# Recognition of a Mur Ligase Domain Protein by a Nanobody

The target was a Mur ligase domain-containing protein from Nocardioides sp., possibly a single domain of it. Its site combined exposed helices, short strands and the loops between them.

Target sequence: MEGSDVAAGLSARPVRPPLTPFRQIVDWLAAEAPVHADGDPTTLITGISLNSTRIVPGDLYAALPGAFTHGAEFARQALASGAVAVLTDSVGATMVPTGTPVAVVDAPRPLLGSLAAKI

Starting nanobody: QVQLVESGGGLVQAGGSLRLSCAASGSILSMYGVGWYRQAPGKQREVVATSSRSGITYYADSVKGRFTISRDNDKNTVDLQMNNLKPEDTADYYCRAVRFRRLWHKYDYWGQGTQVTVSS

Structure prediction before any mutation:
Amino acid sequence: MEGSDVAAGLSARPVRPPLTPFRQIVDWLAAEAPVHADGDPTTLITGISLNSTRIVPGDLYAALPGAFTHGAEFARQALASGAVAVLTDSVGATMVPTGTPVAVVDAPRPLLGSLAAKI
Amino acid sequence: QVQLVESGGGLVQAGGSLRLSCAASGSILSMYGVGWYRQAPGKQREVVATSSRSGITYYADSVKGRFTISRDNDKNTVDLQMNNLKPEDTADYYCRAVRFRRLWHKYDYWGQGTQVTVSS
């Protein structure tokens, strides 16, 4: 029947990923490099992915230049899989669908470590 | 107000060539990232080729080695030279120009398209 210190309420503290508004992402990037952005600044980001085939809903998709392709060519697929915003460079910016929350910096890759730590 | 007008589409036999041109009025294209997109019937619009403001180009795998994007600042145009055309290149082709002016201010313009049909 009765537990002694029964968690009459839920004593569990569920671990949830932080919810980060897109504006906050842009502000963090702006502290490190010149940034441009568009789209809804209140969009909530819960993670970051560099791989368009491993998107988790709520992700910021980091669309990076590669040796043979540019990650932004897969932006539509990433958005269909649940990505909510894109971080890319000026090359990728012309590939991202109209209306997508997008942040543009000259070199996204060096910024990803600190950005991921803050998300 | 920027307007983009594509030209150069038409019917061509497989193996042939076409040159598409996108002329801009109302602004200078050298201030924009530009690109060519295409949409075949029943398919999603896909990127074909882009050129950044600084001249870095990208090509979709399906067109690498056959298509070339280029700019002509004197004419305020961006062109797509399409060689060795294949029936799967049949689509409506669209020009796009993108520019960020301020932190939260993007210009994003599309042309109305030009049709390319490649017969076998």

Numbering runs sequentially along each chain. Each candidate was made from, and compared with, the best design so far, called the working design. All structures and changes in binding were computed, and none was checked by experiment.

## 1. S52N, R96Y and R102S

Combining S52N in CDR2 with R96Y and R102S in CDR3 was predicted to destabilize the complex greatly. R96 had hydrogen-bonded to target T98 and the backbone of T94 and V96, while the other positions made glancing contact. Tyrosine probably could not replace that network, but no reliable pose emerged to show this.

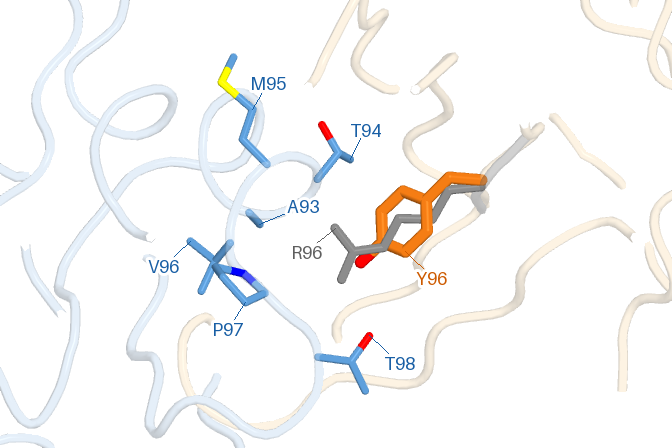
R96Y, overlaid on the earlier pose near target T94, V96 and T98, with the old side chain gray, the new orange and the target blue. In every panel, a dashed line is a polar contact in that particular model; a bond that most other predictions lack is treated as absent in the text.

## 2. I56T

The CDR2 swap I56T was expected to help and entered the working design. Both side chains rested against target V91, and binder L103 gained contact with target A37. Threonine keeps isoleucine's branching and adds a hydroxyl, which may suit a partly exposed position.

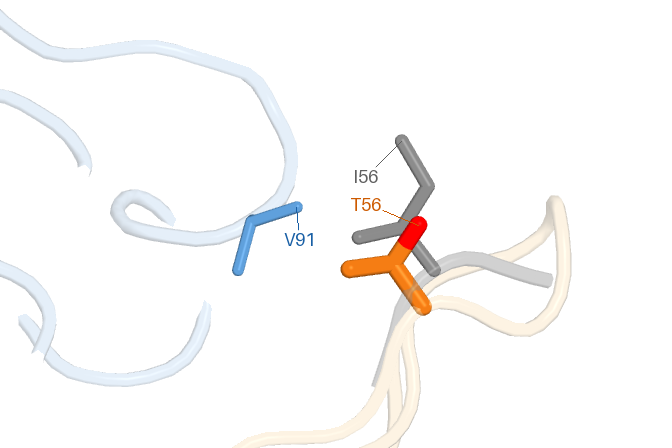
I56T beside target V91.

## 3. Y59V, F100W and R101Y

Y59V in CDR2, with F100W and R101Y in CDR3, came out far behind in the prediction. Tryptophan kept most of F100's contacts and hydrogen-bonded to the target's A37 backbone, but lost target V102. Binder positions 59 and 101 lost faint contacts, and L103 left target A37. The larger ring may have displaced the loop, outweighing a new salt bridge between binder K106 and target D38.

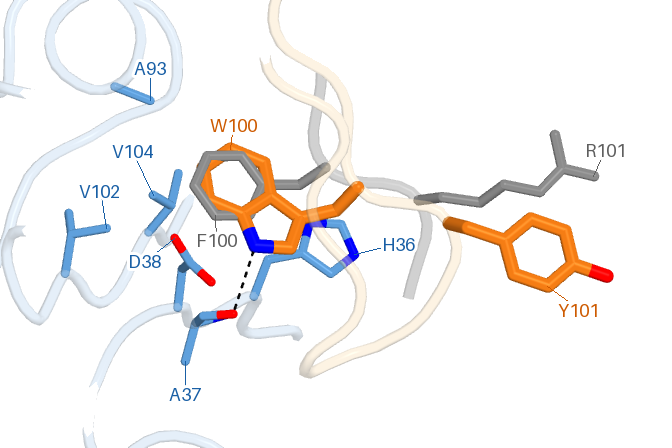
F100W and R101Y near target H36, A37 and V102.

## 4. T56Y, Y58R and F100D

With T56Y, Y58R and F100D, the nanobody was predicted to bind far worse. CDR2's Y58 had lain against target T69, H70, V91 and M95, and F100 against a largely nonpolar patch including target A93, V102 and V104. No dependable pose remained. Charges probably suited neither surface, and tyrosine at 56 may have crowded target V91.

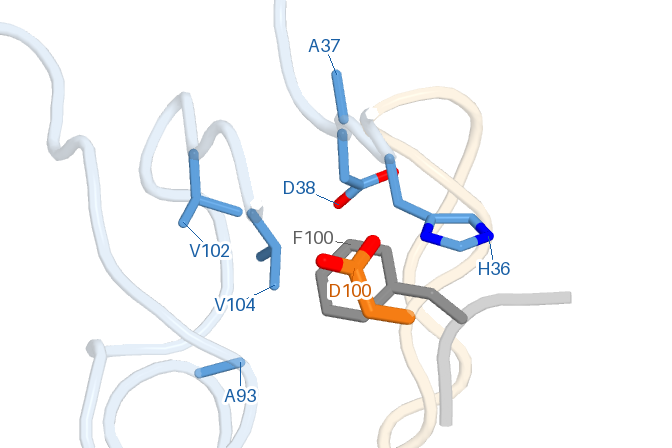
F100D, overlaid on the earlier pose near target A93, V102 and V104.

## 5. T50Y, Y58S and F100L

Together, T50Y, Y58S and F100L were expected to hurt badly. CDR2's T50 had touched target M95, as had Y58. Enlarging the former while removing both aromatic rings plausibly spoiled the fit, although the binder's placement was too uncertain to tell.

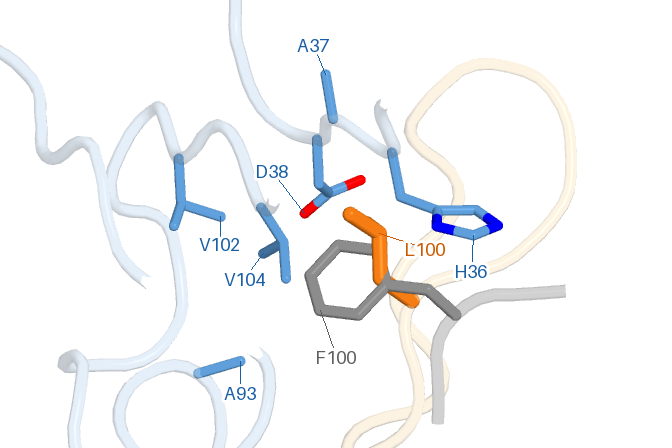
F100L, overlaid on the earlier pose near target H36, V102 and V104.

## 6. V34Y

V34Y in CDR1 was predicted to be harmful. Either residue only grazed target T94, and binder K106 gained a salt bridge to target D38. These contacts did not explain the decline.

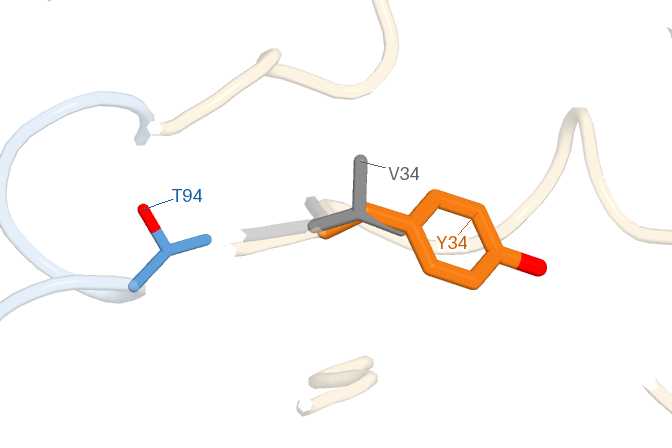
V34Y beside target T94.

## 7. R102S, L103V and D108T

The CDR3 swaps R102S, L103V and D108T were predicted to destabilize the complex severely. R102 had brushed target H36, L103 had covered target V35 to A37, and D108 had hydrogen-bonded to target T98. A shorter side chain at 103 or the lost carboxylate may have mattered, but the new pose was unreliable.

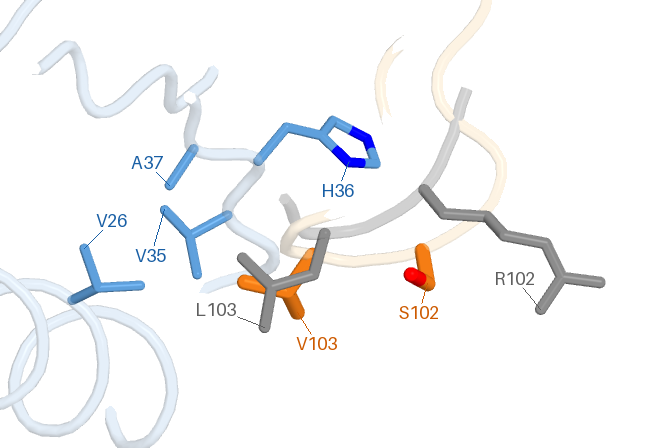
L103V and R102S near target V35, H36 and A37.

## 8. Y58E, R101S and D108T

The prediction put Y58E, R101S and D108T far behind. The binder could not be placed with confidence. R101 had made little contact, so likelier causes were a charge replacing the ring against target V91 and M95, or a disturbed hydrogen bond to target T98.

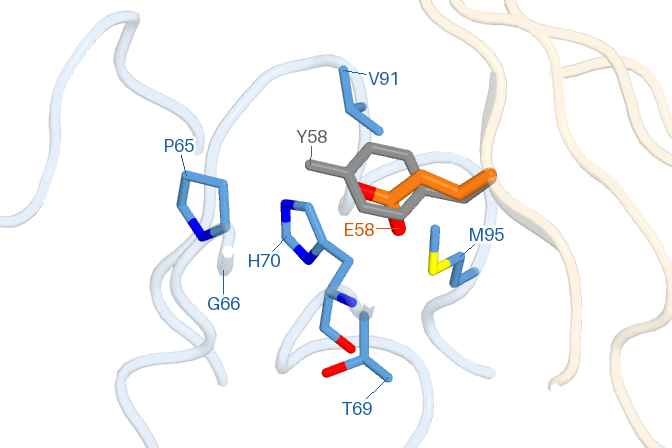
Y58E, overlaid on the earlier pose near target T69, H70, V91 and M95.

## 9. G33N, F100N and L103S

A candidate carrying G33N in CDR1, F100N and L103S was predicted to bind much worse. G33 had only skimmed target T94, whereas F100 and L103 had covered the strand around target H36 and A37. Small polar replacements probably served that surface poorly, and no convincing pose was found.

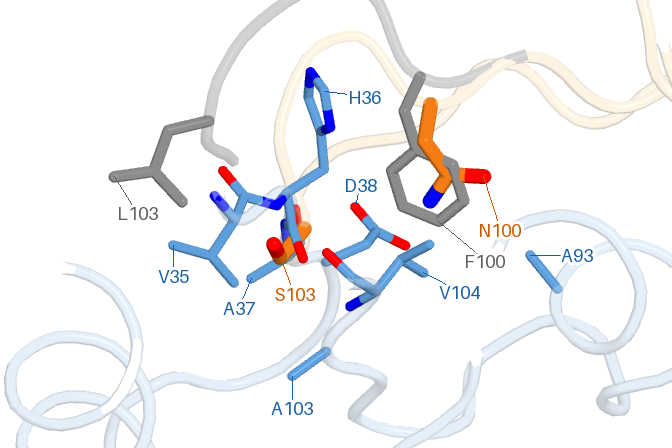
F100N and L103S, overlaid on the earlier pose near target H36, A37 and V104.

## 10. K106R

K106R in CDR3 was expected to hurt considerably. Arginine kept lysine's contact with target D38, adding a salt bridge to it and a hydrogen bond to the target's T100 backbone. Binder H105 also gained a backbone bond to target A37. Across the interface, however, binder Y58 lost target H70, and framework K64 lost its bond to target F68. Local gains may have shifted the whole binder unfavorably.

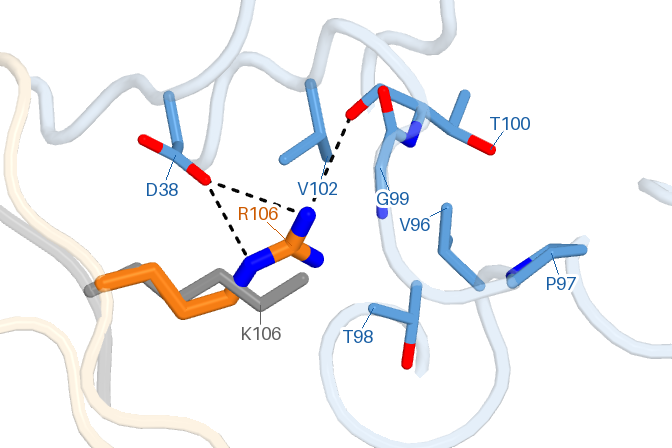
K106R near target D38 and T100.

## 11. S52M, L103I and K106H

S52M, L103I and K106H were predicted to be very harmful together. The original residues had met target V91, V35 to A37, and D38, respectively. Altered shapes may have disrupted any of these contacts, but without a trustworthy pose the cause stayed open.

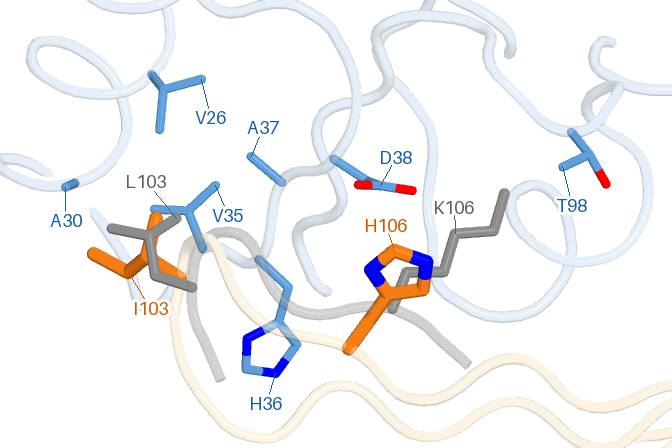
L103I and K106H near target V35 to D38.

## 12. S52T, H105G and K106R

S52T, H105G and K106R were predicted to stabilize the complex greatly, and all joined the working design. T52 reached target S90 as well as V91. In CDR3, G105 formed a backbone hydrogen bond with target A37, which histidine had only brushed, and R106 again engaged target D38 and T100. Binder T50 and Y58 gained hydrogen bonds to target T94 and H70, respectively, while binder V98 and L103 lost contacts.

Since K106R alone had fared badly, one or both companion swaps made the difference. Glycine's flexibility may have let the loop accommodate arginine without disturbing CDR2.

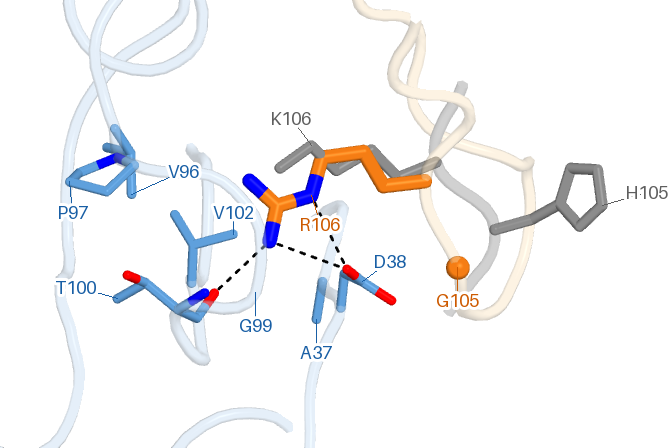
K106R and H105G near target A37, D38 and T100.

## 13. F100I, R101K and L103G

The combination F100I, R101K and L103G came out ahead in the prediction and was carried forward. Isoleucine gave up target D38 and A93 but retained H36, A37, V102 and V104. The backbone bond from binder position 101 moved from target H36 to A37. Where L103 had lacked steady contact, G103 bonded to the backbones of target V35 and A37. Binder R102 also settled against target P34 and H36. Smaller side chains plausibly let CDR3 lie closer along the strand, although no swap was isolated.

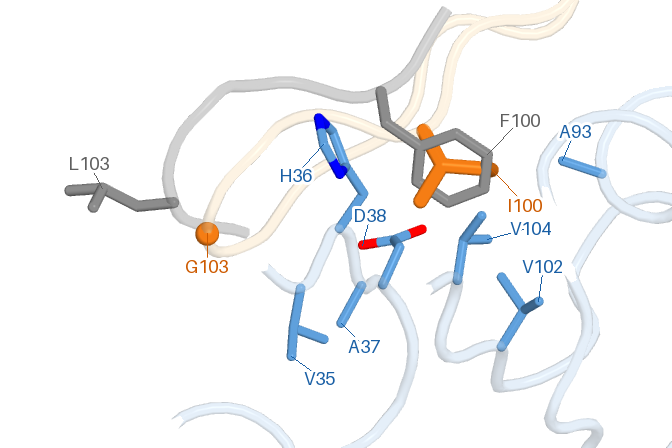
F100I and L103G near target V35, A37, V102 and V104.

## 14. W104F, G105N and D108T

Binding was predicted to be far worse with W104F, G105N and D108T. CDR3's W104 had spanned target F22, R23, V26, A37 to G39 and P41, while G105 and D108 had supplied hydrogen bonds. No secure pose resulted. A smaller ring, a stiffer backbone or the missing carboxylate could each have contributed.

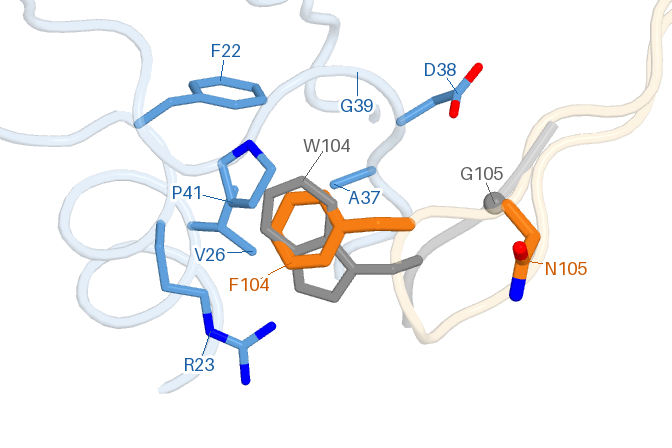
W104F and G105N near target F22, V26, A37 and P41.

## 15. Y58H

Y58H was predicted to be harmless but offered no clear gain, so the working design kept tyrosine. Histidine touched the same residues and preserved the hydrogen bond to target E73, losing the one to the target's H70 backbone. A smaller polar ring apparently sufficed.

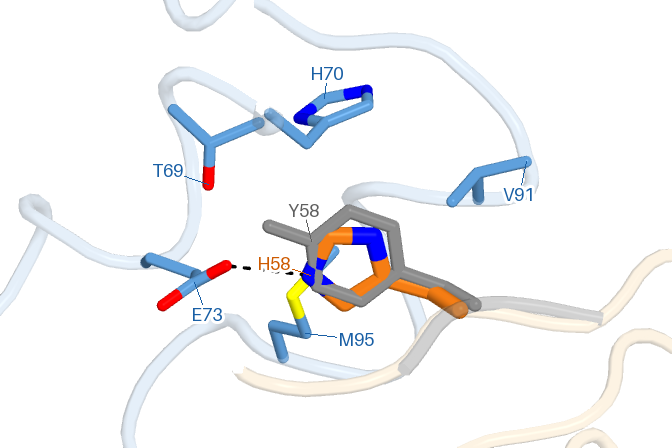
Y58H near target H70, E73 and M95.

## 16. R102Y

R102Y came out about level in the prediction and was not adopted. Like arginine, tyrosine lay against target P34 and H36, and its backbone added a hydrogen bond to that histidine. Positive charge therefore seemed dispensable here.

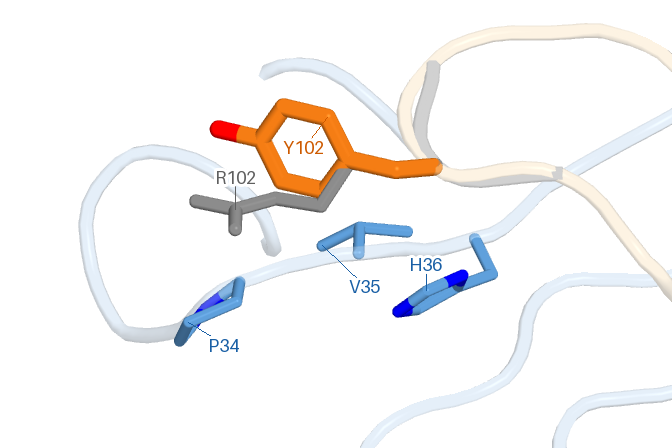
R102Y near target P34 and H36.

## The resulting design and the target's preferences

Candidate 13 was best overall and was predicted to bind far better than the starting nanobody, with a confidently modelled interface. It carried S52T, I56T, F100I, R101K, L103G, H105G and K106R.

Final sequence: QVQLVESGGGLVQAGGSLRLSCAASGSILSMYGVGWYRQAPGKQREVVATSTRSGTTYYADSVKGRFTISRDNDKNTVDLQMNNLKPEDTADYYCRAVRIKRGWGRYDYWGQGTQVTVSS

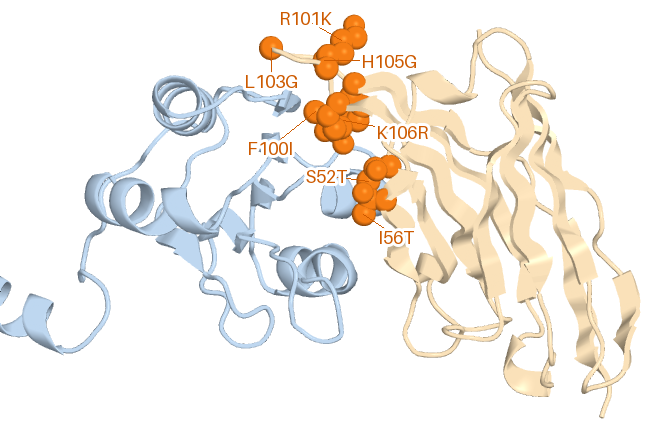
The final complex, with the target pale blue, the binder pale orange and side chains changed from the start as orange spheres.

The predictions favored a CDR3 whose backbone bonded to target V35 and A37, with glycines at 103 and 105, a nonpolar isoleucine or phenylalanine at 100, and tryptophan at 104. Arginine at 106 paired with target D38 but was favored only alongside binder T52 and G105. Position 102 accepted arginine or tyrosine.

Against the helices, they favored threonines at binder positions 50, 52 and 56 and a hydrogen-bonding ring at 58. Binder R96 and D108, with framework Y37 and W110, supplied hydrogen bonds along target T94 to T98.

The predictions argued against V34Y and against K106R alone. Less certainly, because these swaps came in groups, they disfavored polar residues or tryptophan at 100, nonaromatic residues at 58, and replacing binder R96, W104 or D108.